# Reshaping an antibody against an Acinetobacter HPt domain protein

The target, an HPt domain-containing protein from the Acinetobacter calcoaceticus/baumannii complex: MYKDFIINQIESSIKNMEDALSLDSKFNQQRQLNETMHYAKGLVTGLGLANVIDLNEYKMYIEDISDQHSALLEKIASNVLGKV

The starting antibody Fv: VH: QVQLVQSGAEVKKPGSSVKVSCKASGYSIRFRYMHWVRQAPGQGLEWIGWIYHSIGHIEYNEKFKGKATITADESTNTAYMELSSLRSEDTAVYYCARGGMYSDSRYWGQGTLVTVSS VL: DIQMTQSPSTLSASVGDRVTITCRSSQSIYYSDLITTLEWYQQKPGKAPKLLIYKASNLASGVPARFSGSGSGTEFTLTISSLQPDDFATYYCFQWNFYSATFGQGTKVEVK

Backbone model:
């Protein structure tokens, strides 16, 4: 019924972690990255507790968030800014 | 249930190019590394490169720089690997594989045989 | 680029044997990097590789407990505590980080 909508909300929350790269300092980038990661984790955890997503889906999305965080954090560390 | 389905086998002439597709289902290709790996007959596994679509991060094995081109299309949830200037030694099975640092599972496509002969 | 060298290239063994395969890297591999990992794969003829071990020592989902991985720095091992008939296969180590990835050349485990 609303499964596609829920999936879109989860995926959007993970995609929003990318927004950190548009900020002008490493400190602001890391802070925004952590804030958006915690929001995404909170959303996925809440949906799992409410049984809107099952345990396998929960595990998959937590892995997505973790990989996204690691990739973005390494990008921030290896570059001055995310645009080159 | 994660699944990677690759395009079918191809027979190619030397000097031509080939583009192998890898359609993903059960997850979004945006947020996971997609590796490309090949295996020539009787040989070991050889890493070609990867794409992490979310940040546009593509890396290639030095051997394949200028020869392989890895892309992805989020709208169709499909990754691609194109190999140019084909030679007989490019005859191999080509795999796509979903990577992930924190995942205790890996998913591989079924493989695509590319045969380069006259 | 990091080079990965496996030994032995071929190993003859019997069911019940303890089997150890070694993978050496040309540079130290540290898990303090956000993306650096060392993995072990099993491959049977005509099949895609199957993950056994990730992050050097963690057992992958659905893999029997007789498989284990250890090591750090430049030397890593895969151990099969008691070889089973299903374990005759070729084994690869695989290293990847933010910049590159490399397979070892493989170790074939065959019936003695």
């Amino acid at each position: 019924m609303y499964k596609d909508f829920i999936i879109n909300q989860i995926e959007s929350s993970i995609k929003n972690m990318e927004d950190a790269l548009s900020l002008d300092s490493k400190f602001n980038q890391q802070r925004q990255l952590n804030e958006t990661m915690h929001y995404a984790k909170g959303l996925v955890t809440g949906l799992g507790l409410a049984n809107v997503i099952d345990l396998n889906e929960y595990k998959m999305y937590i892995e997505d968030i973790s990989d996204q965080h690691s990739a973005l954090l390494e990008k921030i560390a290896s570059n001055v800014l995310g645009k080159v | 249930q994660v699944q990677l389905v690759q395009s079918g086998a191809e027979v190619k002439k030397p000097g031509s190019s080939v583009k192998v597709s890898c359609k993903a289902s059960g997850y979004s290709i945006r947020f996971r590394y997609m590796h490309w790996v090949r295996q020539a007959p009787g040989q070991g596994l050889e890493w070609i490169g990867w794409i992490y679509h979310s940040i546009g991060h593509i890396e290639y094995n030095e051997k394949f720089k200028g020869k392989a081109t890895i892309t992805a299309d989020e709208s169709t949830n499909t990754a691609y690997m194109e190999l140019s200037s084909l030679r007989s030694e490019d005859t191999a099975v080509y795999y796509c594989a979903r990577g992930g640092m924190y995942s205790d599972s890996r998913y591989w496509g079924q493989g695509t045989l590319v045969t380069v002969s006259s | 680029d990091i080079q990965m060298t496996q030994s032995p290239s071929t190993l003859s063994a019997s069911v019940g044997d303890r089997v150890t395969i070694t993978c050496r890297s040309s540079q130290s591999i540290y898990y303090s990097d956000l993306i650096t990992t060392l993995e072990w794969y099993q491959q049977k003829p005509g099949k895609a590789p199957k993950l056994l071990i990730y992050k050097a020592s963690n057992l992958a989902s659905g893999v029997p407990a007789r498989f284990s991985g250890s090591g750090s720095g430049t030397e890593f091992t895969l151990t099969i505590s008691s070889l089973q008939p299903d374990d005759f296969a070729t084994y690869y180590c695989f290293q990847w980080n933010f910049y590159s990835a490399t397979f070892g050349q493989g170790t074939k485990v065959e019936v003695k």

The site is helical and rich in acids, including E11, E18, D64 and D67, with I14, M60, A71 and L72 offering nonpolar surface. Antibody residues are marked heavy or light, and unmarked residues belong to the target. Numbering runs sequentially along each chain.

All structures and outcomes here come from computational prediction of the interface, not from measurement. Each variant is built on and compared with the reference, the best design so far. Its changes are discarded unless it becomes the new reference.

## 1. What do heavy R98→K and G99→D do in CDR-H3?

Computed binding goes down, and the model cannot place the variant reliably. Heavy R98 has no stable contact to lose, while heavy G99 grazes D67. An aspartate so near that acid may be repelled, but neither change is tested alone.

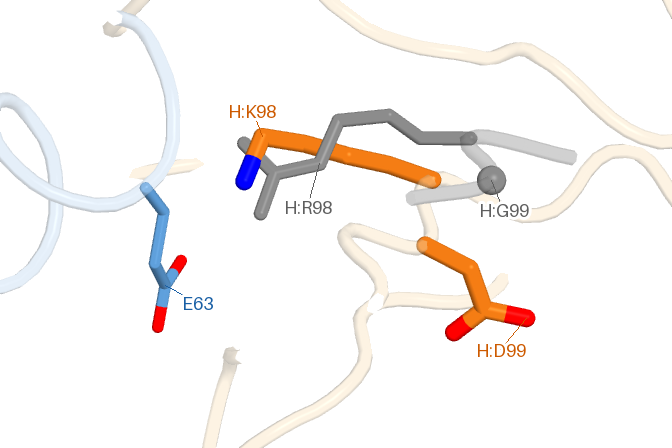
Heavy G99→D and R98→K with target E63, showing old side chains in gray, new ones in orange and target residues in blue. These views use one predicted model apiece and draw its polar contacts as dashes; the text goes by what most predictions agree on, which may be fewer bonds.

## 2. How does heavy G26→R in CDR-H1 fare with Y102→N in CDR-H3?

The pair is predicted to be strongly beneficial and becomes the reference. Heavy G26 only brushes M60, whereas arginine forms a salt bridge with E57, despite nearby K3. Heavy N102 keeps the tyrosine's hydrogen bonds to D67 and S70 and adds bonds to D67 and the S66 backbone; a compact amide seems to suit this polar patch.

Heavy Y27 also gains contact with E57, M60 and Y61, while heavy R32 releases M60 and E63. The credit cannot be divided between the changes.

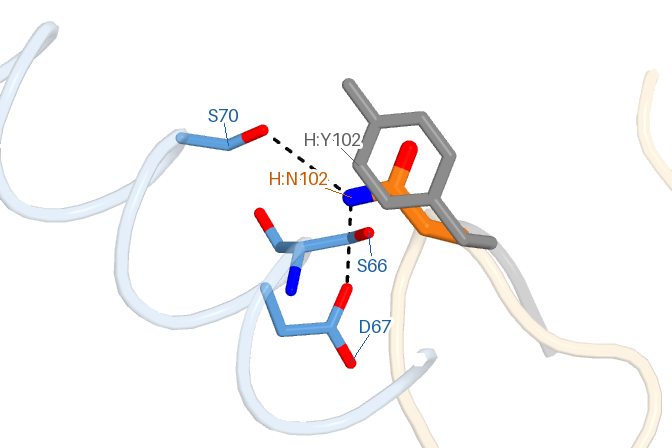
Heavy Y102→N with target S66, D67 and S70.

## 3. What follows from heavy Y27→W, Y52→D and N102→D, one in each heavy loop?

A much weaker binder is expected, with no trustworthy pose. In the reference, heavy Y27 lies against M60 and Y61, heavy Y52 bonds to Q68, and heavy N102 bonds to D67. Aspartate at heavy 102 would lose the amide's hydrogen bond donor and face another acid, one plausible cause among several.

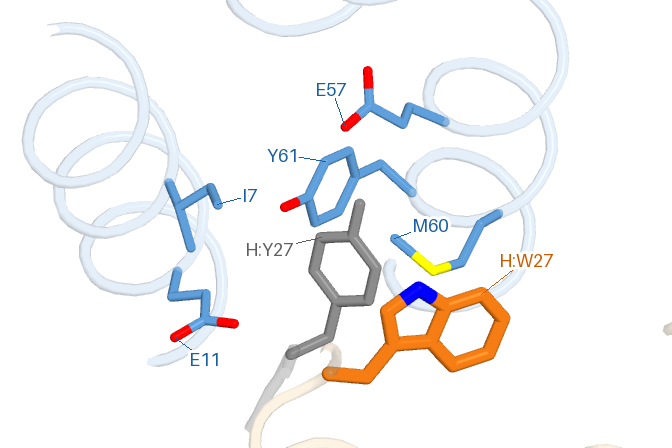
Heavy Y27→W, overlaid on the earlier pose, with target I7, E11, E57, M60 and Y61.

## 4. Do heavy S28→T in CDR-H1 and I55→V in CDR-H2 matter?

Computed binding goes up, making this the new reference. Heavy T28 keeps the backbone hydrogen bond to E11 and also nestles against that residue, plausibly through its extra methyl. Heavy V55 holds L72 but gives up the isoleucine's contact with A71 and K75, so the contacts alone do not fully explain the gain.

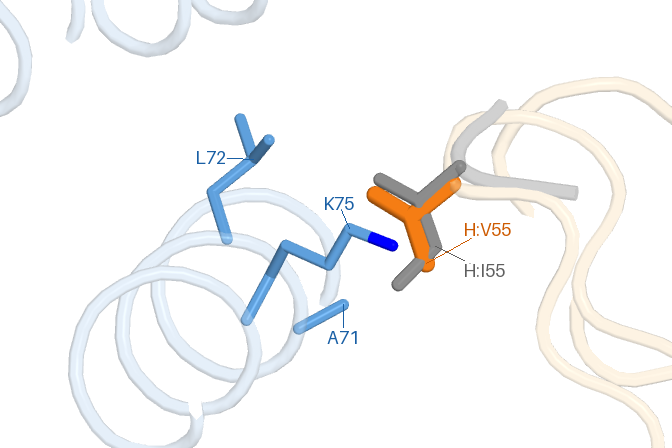
Heavy I55→V with target A71, L72 and K75.

## 5. What happens with heavy R30→Y in CDR-H1 and Y52→H in CDR-H2?

They are predicted to destabilize the complex greatly. Heavy Y30 trades the arginine's salt bridge with E18 for a hydrogen bond and packing, and removes a positive charge beside K15. Heavy H52 still touches A71 but loses the tyrosine's hydrogen bonds to Q68, perhaps because it is shorter. Heavy M101 also loses its backbone bond to D67.

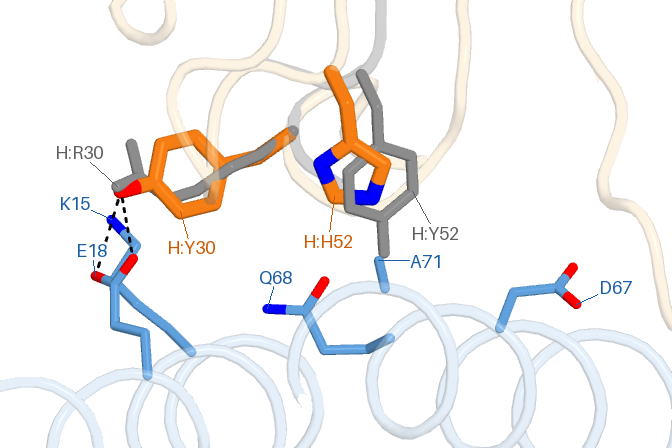
Heavy R30→Y and Y52→H with target K15, E18, D67, Q68 and A71.

## 6. What about heavy F31→M in CDR-H1 with G100→K in CDR-H3?

Computed binding falls sharply. Heavy M31 touches E11, I14, K15 and Q68, as phenylalanine does. Heavy K100 gains salt bridges to E63 and D64 where glycine only skims D67, though heavy D104 loses its bridge to K59. The contacts leave so large a drop unexplained; the flat ring may fit better, or the loop may need its glycine.

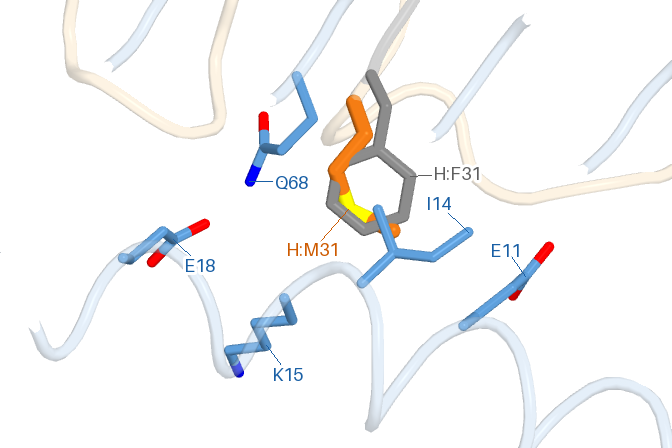
Heavy F31→M with target E11, I14, K15, E18 and Q68.

## 7. How do heavy Y27→S and F31→A in CDR-H1 combine with Y52→H?

The combination is predicted to be highly deleterious. Heavy S27 loses the bond to E57 and hardly reaches M60 or Y61. Heavy A31 retains only Q68, abandoning E11, I14 and K15. Heavy H52 bonds to the Q68 side chain this time, but not to its backbone. Lost aromatic surface is a likely cost, although which ring matters is unresolved.

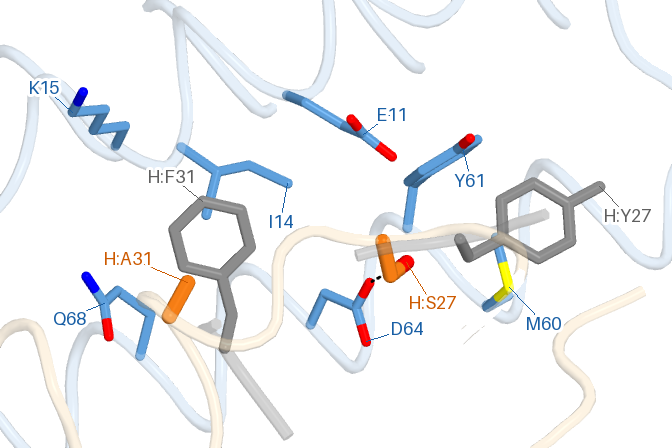
Heavy F31→A and Y27→S with target E11, I14, K15, M60, Y61, D64 and Q68.

## 8. What does heavy R30→Y do alongside S103→G and Y107→F in CDR-H3?

This variant is expected to be a stronger binder and takes over as the reference. Heavy Y30 again rests on K15 and E18 and hydrogen bonds to E18, while framework residue heavy E74 gains a salt bridge to K15. Removing the arginine's charge plausibly suits that lysine. Heavy G103 gives up serine's bond to E63, and heavy 107 has no lasting contact either way.

No single change can claim the gain, but the result points to heavy Y52→H as the likelier problem in variant 5.

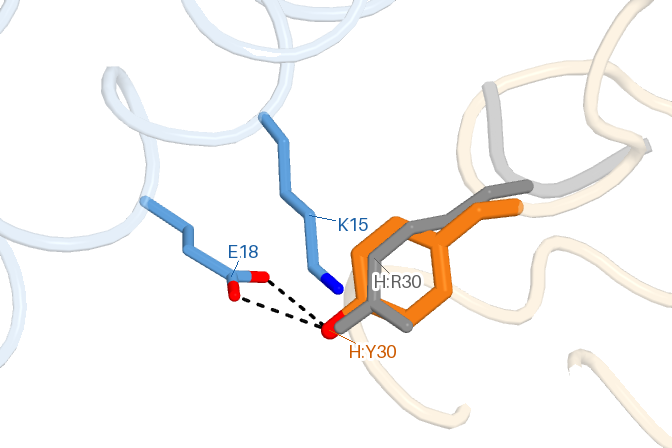
Heavy R30→Y with target K15 and E18.

## 9. What comes of heavy F31→E in CDR-H1 with light F98→R in CDR-L3?

Computed binding drops steeply, and the pose is uncertain. In the reference, heavy F31 sits among E11, I14, K15 and D64, and light F98 leans on S70 and E74. Glutamate would replace a ring with negative charge between acids, probably a poor exchange, though the arginine may contribute.

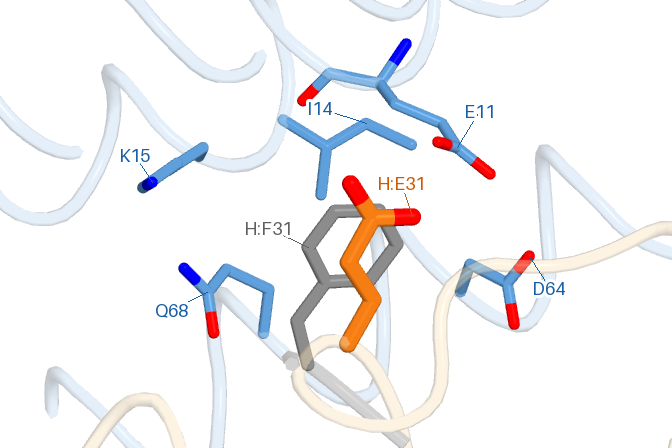
Heavy F31→E, overlaid on the earlier pose, with target E11, I14, K15, D64 and Q68.

## 10. How does heavy Y30→R fare with Y52→S?

The complex is predicted to be far less stable. Heavy R30 recovers its salt bridge with E18 but again crowds K15 with like charge, and heavy E74 loses its bridge to K15. Heavy S52 keeps none of the tyrosine's hold on Q68 and A71, presumably being too short. Both changes may cost something.

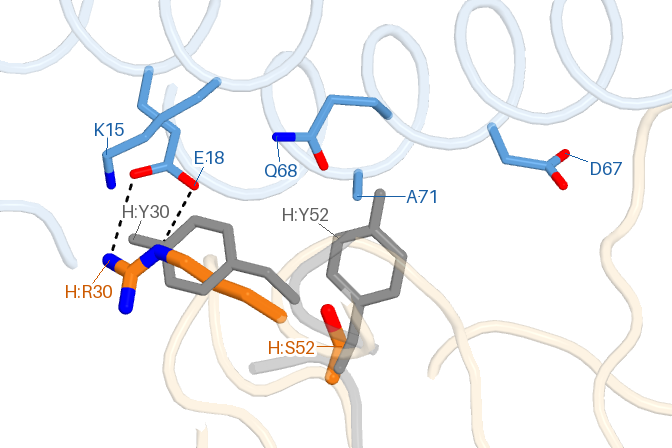
Heavy Y30→R and Y52→S with target K15, E18, D67, Q68 and A71.

## 11. What is the effect of heavy Y27→S with G56→D in CDR-H2?

The pair is predicted to be neutral, so the reference stands. Heavy Y27, now lying against I7 and M60, gives way to a serine that scarcely meets E11. Heavy 56 stays out of steady contact. The ring at heavy 27 appears dispensable here, which shifts suspicion in variant 7 toward the other changes.

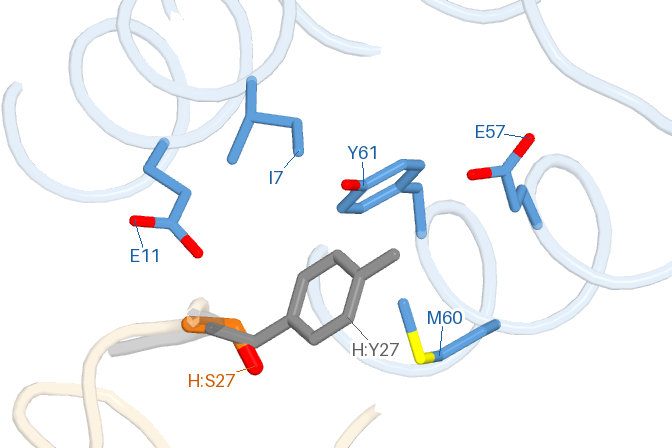
Heavy Y27→S with target I7, E11, E57, M60 and Y61.

## 12. What do heavy Y27→D and R32→K do in CDR-H1?

Computed binding stays about level, and the reference is retained. Heavy D27 forfeits I7 and M60 and brings like charge near E11. Heavy K32 keeps the arginine's salt bridge to D64 but not to E11. Heavy 27 again looks tolerant, and lysine may supply enough of the charge at heavy 32.

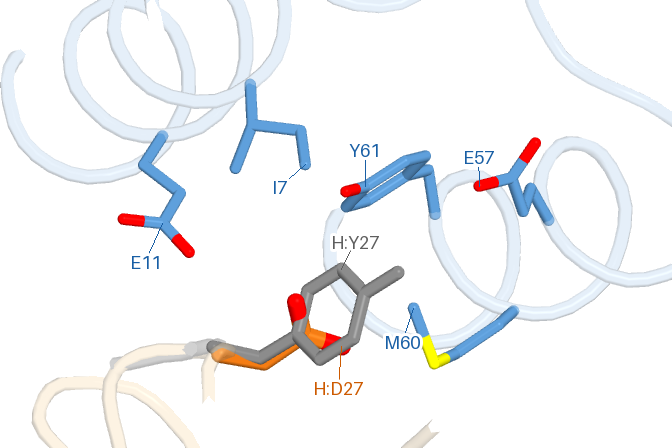
Heavy Y27→D with target I7, E11, E57, M60 and Y61.

## 13. How about heavy S54→N in CDR-H2 with R98→G and G103→D in CDR-H3?

These changes are predicted to be severely deleterious, and no dependable pose emerges. Heavy S54 bonds to both E18 and Q68 in the reference, where asparagine may be too large. Heavy R98 and G103 lie at the fringe of D64 and E63, respectively, so removing a base and adding an acid could also hurt.

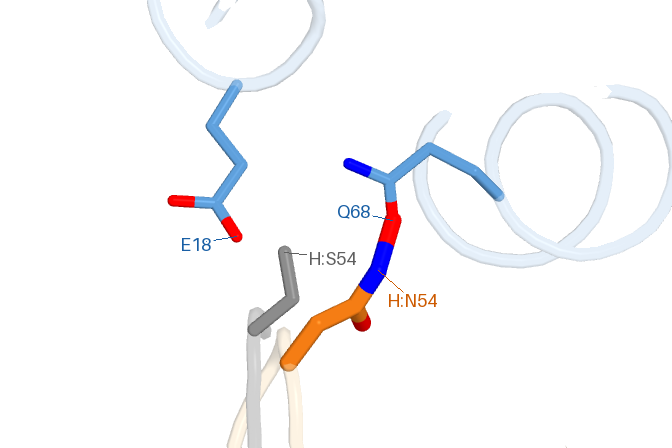
Heavy S54→N with target E18 and Q68.

## 14. What results from heavy T28→H, S54→T and G100→L, across the heavy loops?

A far weaker binder is expected. Heavy H28 preserves the contacts with E11. Heavy T54 keeps its bond to E18 but loses Q68, and heavy Y30 stops bonding to E18. Heavy L100 presses a nonpolar side chain against E63 and D67. A disturbed hydrogen bond network or the loss of glycine could be responsible.

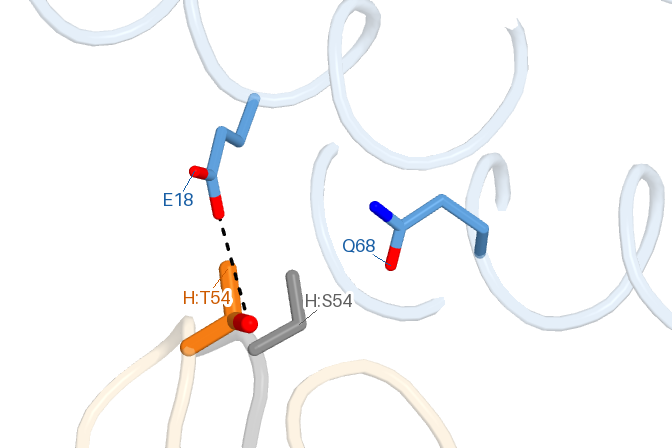
Heavy S54→T with target E18 and Q68.

## 15. What do heavy R26→Y and Y33→W in CDR-H1 do with V55→I?

Computed binding goes down a long way. Heavy Y26 loses the arginine's hold on I7 and its salt bridge, by now with D4, and heavy T28 loses its backbone bond to E11. Heavy W33 adds A71 to its D67 contact, while heavy I55 drops A71 and keeps L72 and K75. The arginine may anchor this end of the loop, though its effect is not isolated.

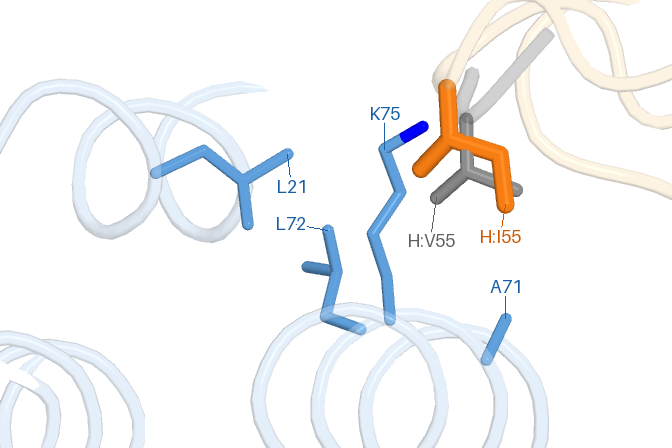
Heavy V55→I with target L21, A71, L72 and K75.

## 16. What happens with heavy F31→V and R32→N in CDR-H1, plus R98→F?

Substantial destabilization is predicted, with the binding mode left in doubt. Valine would probably fill less of the space heavy F31 occupies beside I14. Asparagine cannot reproduce the salt bridges from heavy R32 to E11 and D64, and heavy F98 removes another positive charge near D64.

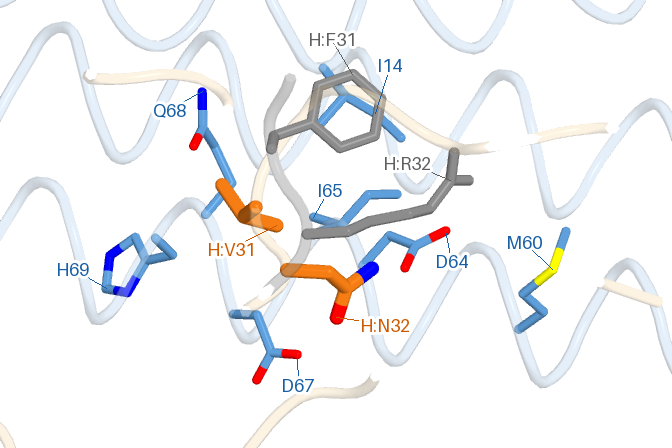
Heavy F31→V and R32→N, overlaid on the earlier pose, with target I14, M60, D64, D67 and Q68.

## 17. How do heavy T28→Y and Y30→Q in CDR-H1 fare with light F98→Y?

The variant is expected to bind much more weakly. Heavy Y28 reaches N8 but loses the backbone bond to E11. Heavy Q30 lets go of K15 and E18, and heavy F31 slips off E11. Light Y98 meets S70 and E74 just as phenylalanine does, so the damage more likely lies in CDR-H1.

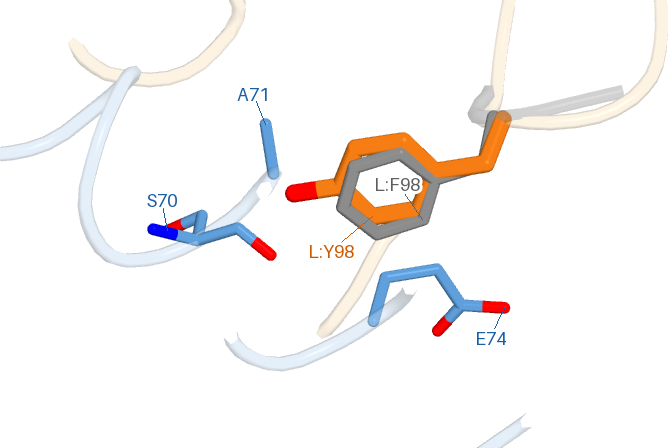
Light F98→Y with target S70, A71 and E74.

## The resulting design

Variant 8 is the best overall, with a confidently modelled interface and far stronger predicted binding than the start. It carries heavy G26→R, S28→T, R30→Y, I55→V, Y102→N, S103→G and Y107→F.

Its sequence: VH: QVQLVQSGAEVKKPGSSVKVSCKASRYTIYFRYMHWVRQAPGQGLEWIGWIYHSVGHIEYNEKFKGKATITADESTNTAYMELSSLRSEDTAVYYCARGGMNGDSRFWGQGTLVTVSS VL: DIQMTQSPSTLSASVGDRVTITCRSSQSIYYSDLITTLEWYQQKPGKAPKLLIYKASNLASGVPARFSGSGSGTEFTLTISSLQPDDFATYYCFQWNFYSATFGQGTKVEVK

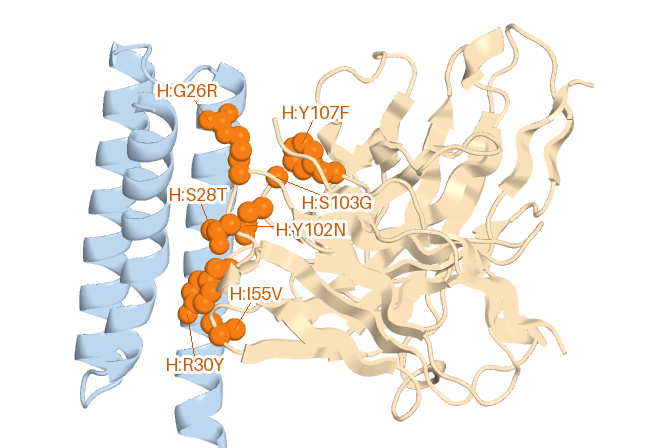
The whole final complex, with the target in pale blue, the antibody in pale orange and side chains that differ from the start as orange spheres.

## What the target wants

Because the changes come in groups, each preference is an inference. In CDR-H1, the predictions favor arginine at heavy 26 near the acids, threonine at heavy 28 against E11, and tyrosine at heavy 30 across K15 and E18. They also favor phenylalanine at heavy 31 over I14 and a positive charge at heavy 32 for D64. Heavy 27 tolerates small polar residues.

In CDR-H2, they favor tyrosine at heavy 52 and serine at heavy 54 for hydrogen bonding around Q68, with valine at heavy 55 against L72. In CDR-H3, they favor glycine at heavy 100 and a neutral amide at heavy 102 beside S66, D67 and S70. Light F98 and Y99 complete the interface at target E74.

The predictions argue against replacing heavy F31 or Y52, enlarging heavy S54 or G100, or adding acids to CDR-H3 near E63 and D67. Even a new salt bridge does not guarantee better computed binding.